The target is a type II toxin-antitoxin system PemK/MazF family toxin from Weissella cibaria.

Target sequence: MNKNRFSFGDVIYADFGEIPDESHPNHEQAGRRPAVVVSNGDEVKGNYLLTVVPITNSNQNRNPFSIDLSSYDVSHVTGNILINQLRTIDKDARNVKFLVTLTDPELLEELKYSMKLWMGLVE

Starting minibinder sequence: MSEEARRKFARFLESFVSSLFFQFKSDESMSPDEALDMFLEFRDVIRAVIDDPEDREEAEEMMAEAMKAFEKLLEEEERRRRR

Structure prediction before any mutation:
Amino acid sequence: MNKNRFSFGDVIYADFGEIPDESHPNHEQAGRRPAVVVSNGDEVKGNYLLTVVPITNSNQNRNPFSIDLSSYDVSHVTGNILINQLRTIDKDARNVKFLVTLTDPELLEELKYSMKLWMGLVE
Amino acid sequence: MSEEARRKFARFLESFVSSLFFQFKSDESMSPDEALDMFLEFRDVIRAVIDDPEDREEAEEMMAEAMKAFEKLLEEEERRRRR
């Protein structure tokens, strides 16, 4: 489905910039990769921005703000959600395309909780 | 929300505003309206993750104060750019 409006829990593909090389290392997630939408698009006129948390296949054992998708029954996407790498992006400039919507309520609850923990808003 | 949560969130908001302002300073093609839109998009995130009404209202008040500070920084930088 070619959707152009996204909600919390949607998974999209987007272009996150150049893959780092040895001459110009960069610690951010790069390349075309999946990410989870964490905004509902209700605040910005024209809805041209999207806030996402990227997904990586890299090992995240030391990252307290990651969620391992292998702990959940999730179709079409694998890896670790990186809460602490939240980014706001332009949908057209980053060539955003819909992939799947996360529906597991335990995963969605963990996502919300991890975001609150990262921001200091613990319950 | 707890006093500890308030302090942590205040520090987070200061860091977030600083990061957005750095982006604005580093990209002279970015307008103040675009920078404000990025702040508003983050406010949408906060509203999406906070379910408790009292916590949400308090977070929104703190964000409103952060937004005023951000607007002031944007105005000062705009004046600097015009000199």

All structures and effects on binding described here are computed predictions, not measurements.

Step 1 makes the changes F9L+A48W. Binder F9 rests against target M119 and L121, and binder A48 against target F8. The variant scores far below the starting design. It cannot be placed reliably on the target, so its contacts are unknown. Tryptophan may be too bulky for the alanine's place, or leucine may be a poor substitute for the ring.

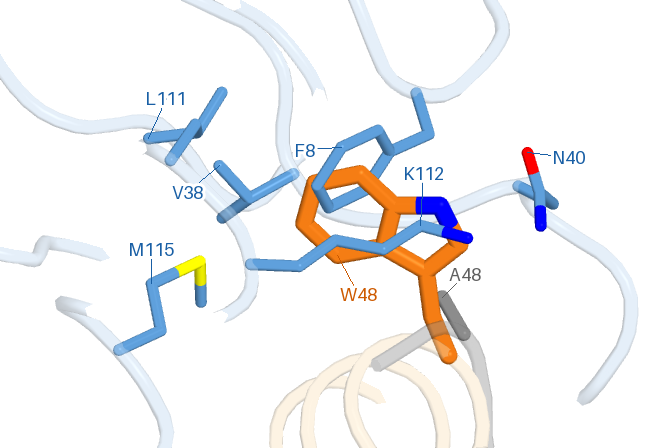
A48W, overlaid on the earlier design's pose, with the old side chain in gray, the new one in orange and target residues including F8, V38 and M115 in blue. These views use one predicted model apiece and draw its polar contacts as dashes; the text goes by what most predictions agree on, which may be fewer bonds.

Step 2 tries E41L in the binder's second helix. The glutamate hydrogen-bonds to target S39 and T51 and touches L49 and T88. The modelled interface deteriorates sharply. Leucine lies against target S39, V44, L49, L50 and T51 but forms no hydrogen bonds, which suggests that nonpolar contact cannot replace a polar partner here.

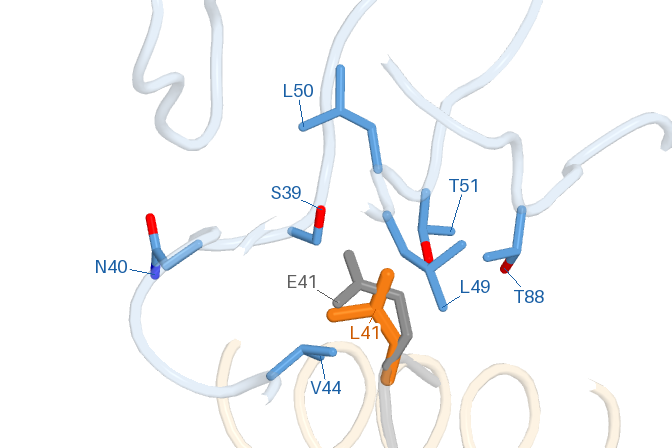
E41L among target S39, V44, L49 and T51.

Step 3 replaces the same glutamate, the partner of target S39 and T51, through E41S. The change is predicted to be beneficial, and the variant becomes the incumbent, the design on which further changes are made. Serine keeps a hydrogen bond to target T51, and binder V49 gains contact with target K112. A small hydroxyl probably satisfies T51 without the cost of burying a long, charged side chain.

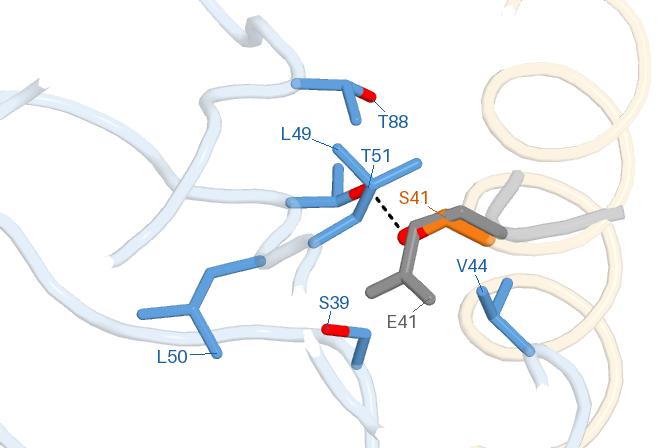
E41S beside target S39, T51 and T88.

Step 4 tests L40E+D44S. Binder L40 only grazes target E43 and V44, while binder D44 lies along the same target loop and hydrogen-bonds to its backbone at N40, G41 and D42. The pair scores below the incumbent. Binder E40 finds no lasting partner, and S44 bonds only to the target's N40 backbone. A new negative charge near this acidic loop could be responsible, as could the smaller residue at 44.

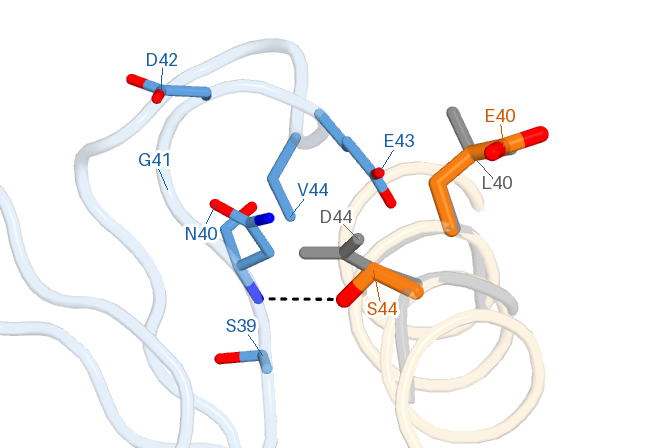
L40E+D44S along the target loop from S39 to V44.

In step 5, K8S+D44Y alters that same aspartate and a first-helix lysine that touches target G120. This combination is expected to hurt considerably. Binder S8 still meets G120, but Y44 rests on target S39 and V44 without the backbone hydrogen bonds, and binder M1 and A5 leave target L121. The loop may accommodate a large ring poorly, although the lysine's loss could also contribute.

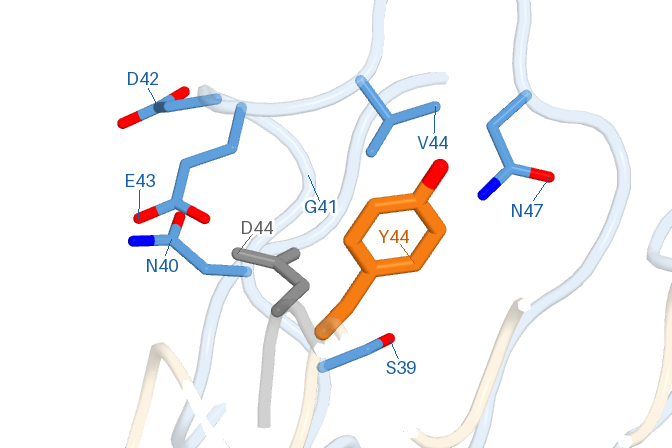
D44Y with target S39 through V44 and N47.

Step 6 introduces A5V+V49I. Binder A5 touches target L121, and binder V49 sits among target F8, K112, M115 and K116. The modelled interface improves, and both changes join E41S in the incumbent. V5 spans target L121, V122 and E123, while I49 adds target M119 to the valine's contacts. Binder K8 gains a hydrogen bond to the target's V122 backbone, though binder M1 loses L121. Slightly larger nonpolar side chains seem to fill spare room, but neither can be credited alone.

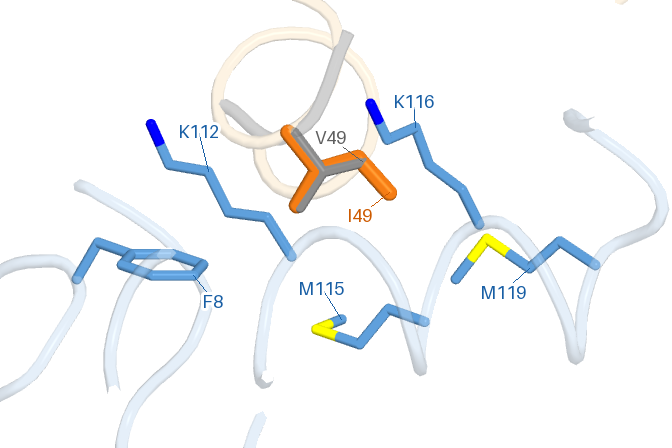
V49I among target F8, K112, M115, K116 and M119.

Step 7 makes F9E+R47E. Binder F9 covers target M119 and L121, and binder R47 forms a salt bridge with target E43. The result is predicted to be strongly deleterious. Neither glutamate holds a contact, the binder shifts, and its V5 loses target L121 and V122. Both changes are plausible causes, since one puts charge on a nonpolar patch and the other sets an acid opposite an acid.

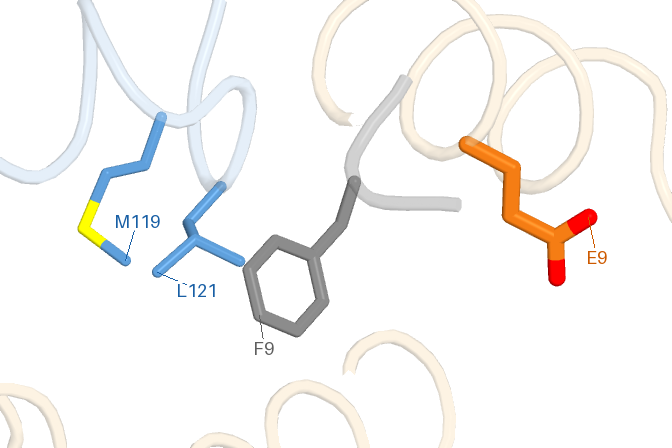
F9E with target M119 and L121.

Step 8, F9V+A48G, shrinks the binder's ring on target M119 and L121 and removes its methyl group on target F8. The variant scores below the incumbent. V9 reaches only L121, G48 merely brushes target K112, and binder I49 also loses target F8. Thinner coverage of either nonpolar patch could account for this, and glycine may also loosen the helix.

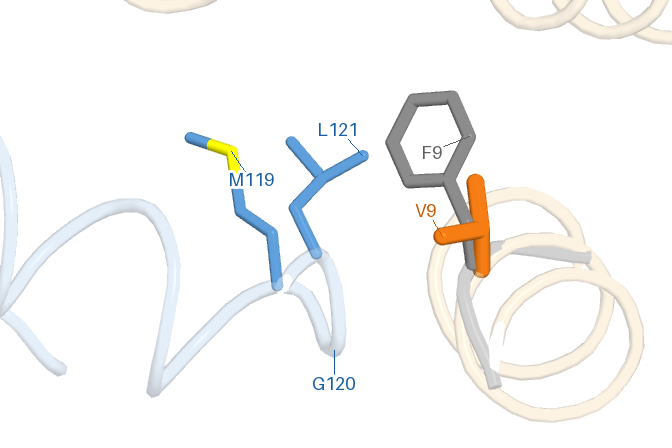
F9V beside target M119, G120 and L121.

Step 9 changes only the phenylalanine over target M119 and L121, as F9H. The modelled interface deteriorates. Histidine keeps contact with L121 and forms hydrogen bonds to the target backbone at M119 and G120. These apparently do not repay the loss of nonpolar packing against the methionine.

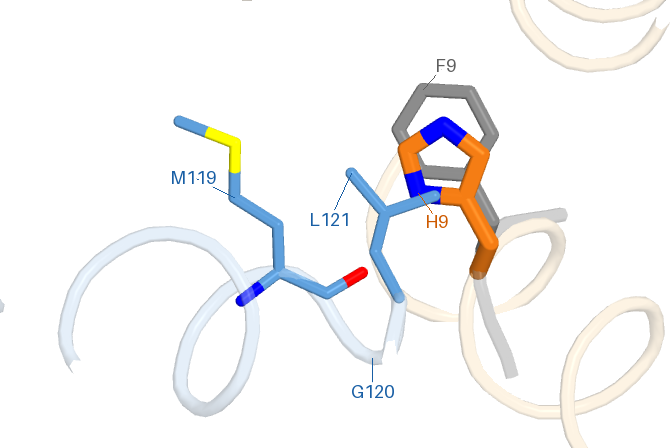
F9H next to target M119, G120 and L121.

Step 10 combines K8R+A48N. Binder K8 touches target G120 and bonds to the V122 backbone, while binder A48 meets target F8. The pair is predicted to be neutral and is not kept. R8 adds a hydrogen bond to the G120 backbone, and N48 stays on F8 while bonding to target N40 and the V38 backbone. The new bonds may do little more than replace those the polar groups would make with water.

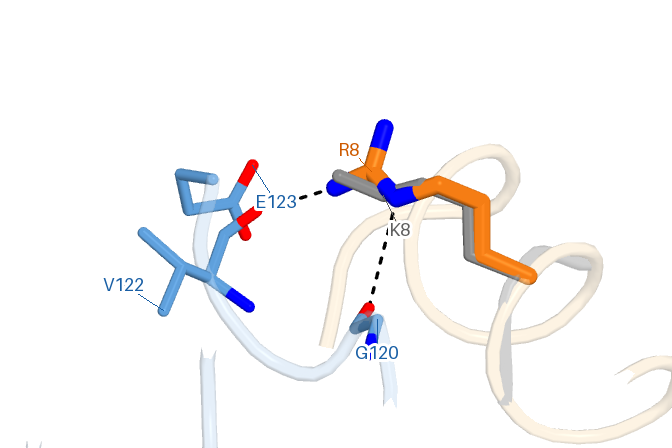
K8R near target G120, V122 and E123.

In step 11, E34Q+M38I alters a binder glutamate that skims target Y48 and a methionine that leans on target T88. The variant scores level with the incumbent, which stays. Q34 and I38 reproduce the earlier contacts, so these positions appear to tolerate conservative replacements.

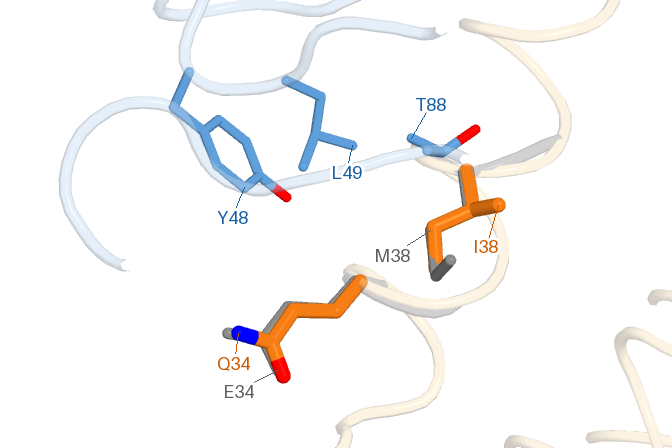
E34Q+M38I with target Y48, L49 and T88.

Step 12 tests F9H+D37N. Binder F9 lies on target M119 and L121, while binder D37 touches target V44 and Y48 and hydrogen-bonds to the tyrosine. The modelled interface deteriorates markedly. H9 makes the same contacts as in step 9, but N37 abandons both of the aspartate's partners for target L49. Because F9H alone costs less, D37N probably adds a penalty of its own, perhaps through the lost bond to Y48.

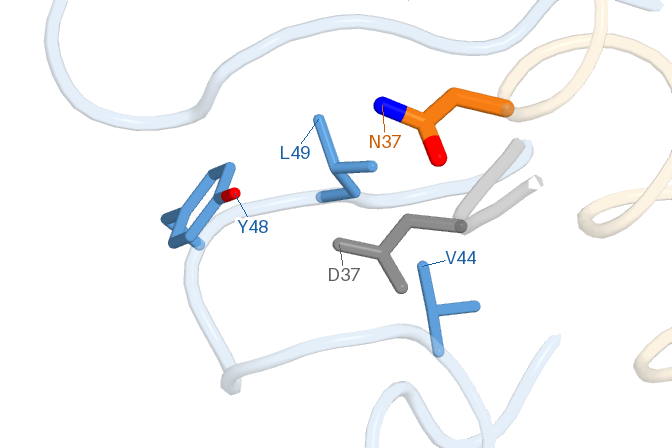
D37N beside target V44, Y48 and L49.

Step 13, I46V, trims a second-helix side chain that touches target M119. The change is expected to make little difference and is not carried forward. Valine still reaches M119, so the extra carbon seems dispensable.

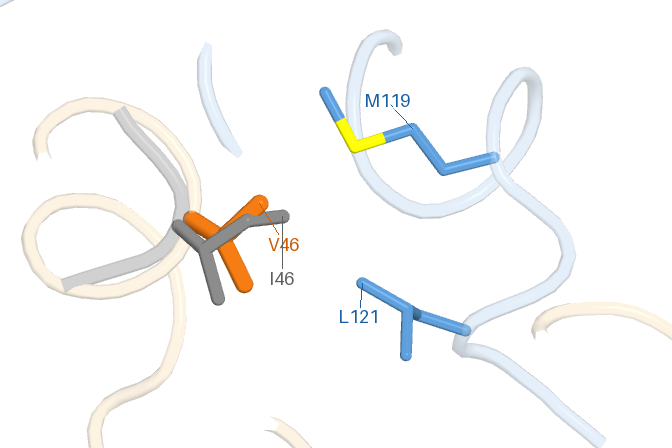
I46V near target M119 and L121.

Step 14 makes S41T+R47Y. Binder S41 hydrogen-bonds to target T51, and binder R47 pairs with target E43. The variant scores far below the incumbent. T41 loses the T51 bond, instead touching target G41 and T88 and making a backbone hydrogen bond with S39. Y47 scarcely reaches E43, and binder D44 lets go of target N40. Threonine's added methyl may crowd the site, but its effect cannot be separated from the loss of the salt bridge.

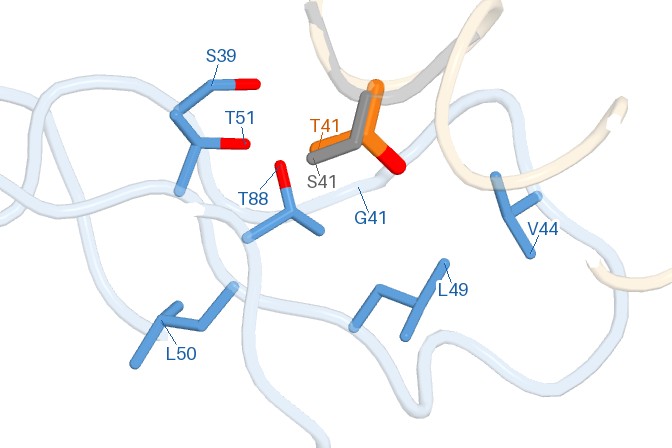
S41T among target S39, G41, T51 and T88.

In step 15, F12S removes a first-helix ring that lies against target W118 and M119. This is predicted to be deleterious. Serine touches M119 and bonds to its backbone but does not reach W118, and binder I49 loses target K112 and M119. As at binder position 9, a hydrogen bond seems a poor exchange for a broad nonpolar surface.

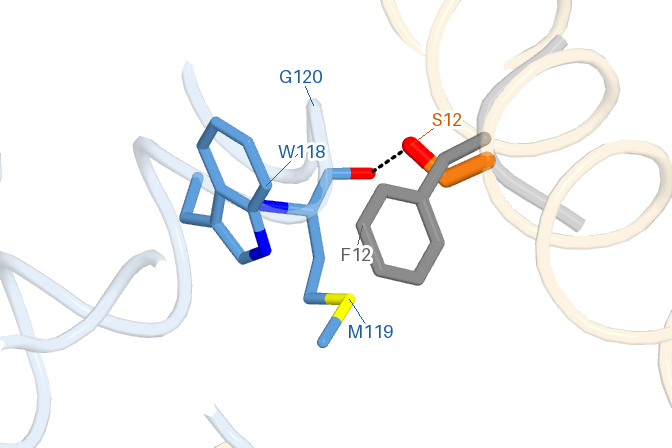
F12S with target W118, M119 and G120.

Step 16 tries I49L, where the binder's isoleucine contacts target F8, K112, M115, K116 and M119. The swap is expected to hurt. Leucine keeps the partners on the target helix but misses F8. Binder F42 also loses target M119, and binder D44 no longer rests against target S39 and N40. Since the two side chains are isomers, shape is the likely cause: valine and isoleucine both branch at the beta carbon, and both reach F8.

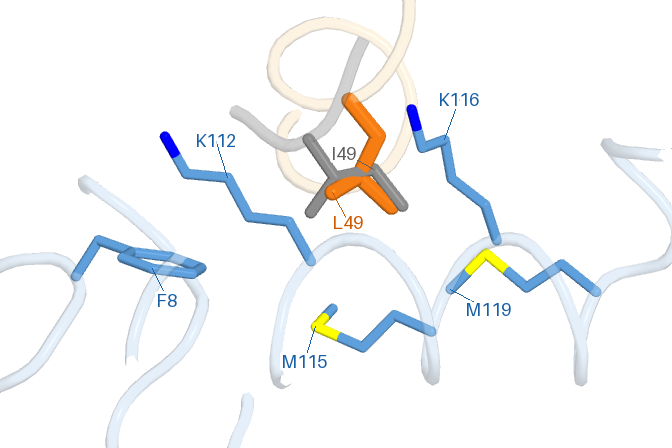
I49L amid target F8, K112, M115, K116 and M119.

Step 17 applies D44T to the binder aspartate that bonds to the target backbone at N40, G41 and D42. The modelled interface is essentially as good as before, and the incumbent stands. Threonine keeps the N40 bond and touches target N40 and E43, while binder D51 loses its salt bridge with target K112. Relief of repulsion from target D42 and E43 may offset the lost bonds.

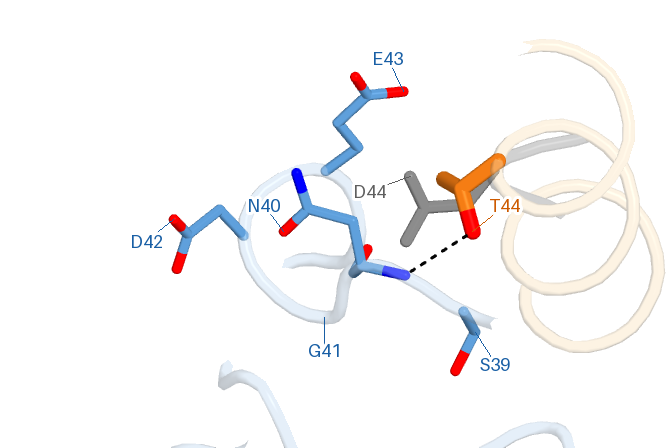
D44T along target S39 through E43.

Step 18, R43W, replaces a binder arginine that forms a salt bridge with target E43. The change is predicted to be neutral and is not adopted. Tryptophan has no persistent target contact, while binder D44 gains a contact with target G41. The bridge may be expendable because binder R47 also pairs with E43.

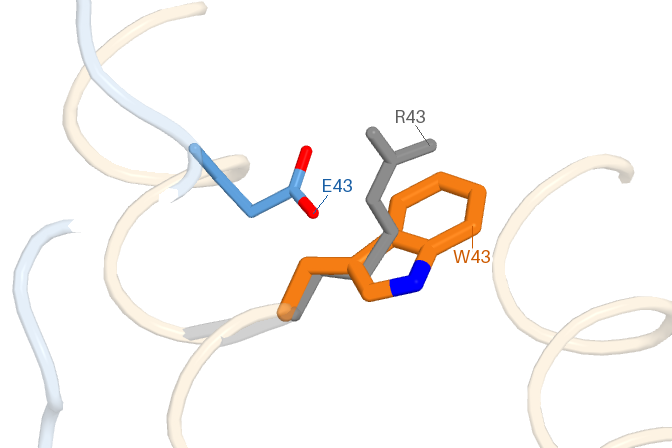
R43W with target E43.

The best design overall is the incumbent from step 6. It carries A5V+E41S+V49I, scores far above the starting design and has a confidently predicted interface.

Final sequence: MSEEVRRKFARFLESFVSSLFFQFKSDESMSPDEALDMFLSFRDVIRAIIDDPEDREEAEEMMAEAMKAFEKLLEEEERRRRR

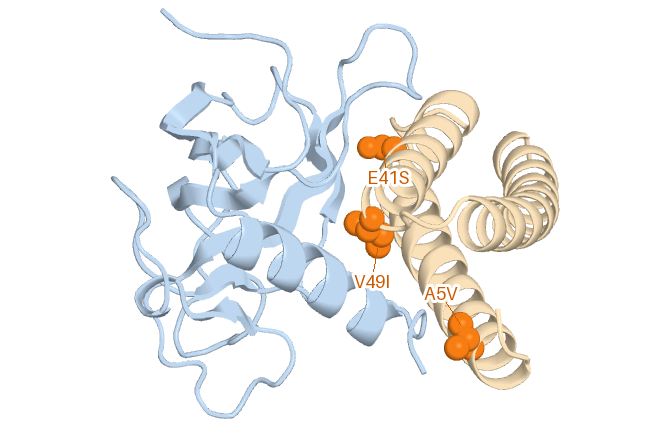
The final complex, with the target in pale blue, the binder in pale orange and the side chains of A5V+E41S+V49I as orange spheres.

The predictions favor a binder that covers the target's nonpolar W118, M119 and L121 with phenylalanines at binder positions 9 and 12. Smaller or more polar replacements score lower in every variant that contains them. Valine at binder position 5 and isoleucine at 49 are favored as a pair, and position 49 prefers isoleucine to leucine for reaching both target F8 and the helix around M115.

On the polar side of the site, the predictions favor a small serine at binder position 41 bonded to target T51, and probably an aspartate at 37 bonded to target Y48. Binder position 44 accepts aspartate or threonine against the target's N40 backbone. Arginine at 47 is worth keeping opposite target E43, although it is never changed alone. Binder positions 34, 38, 43 and 46 tolerate the replacements tried. Leucine at 41 is to be avoided, and paired changes cast suspicion on bulky rings at 44 and 48 and on new acids facing the target's D42 and E43. Added hydrogen bonds are not expected to help when they come at the expense of well-fitted nonpolar contact.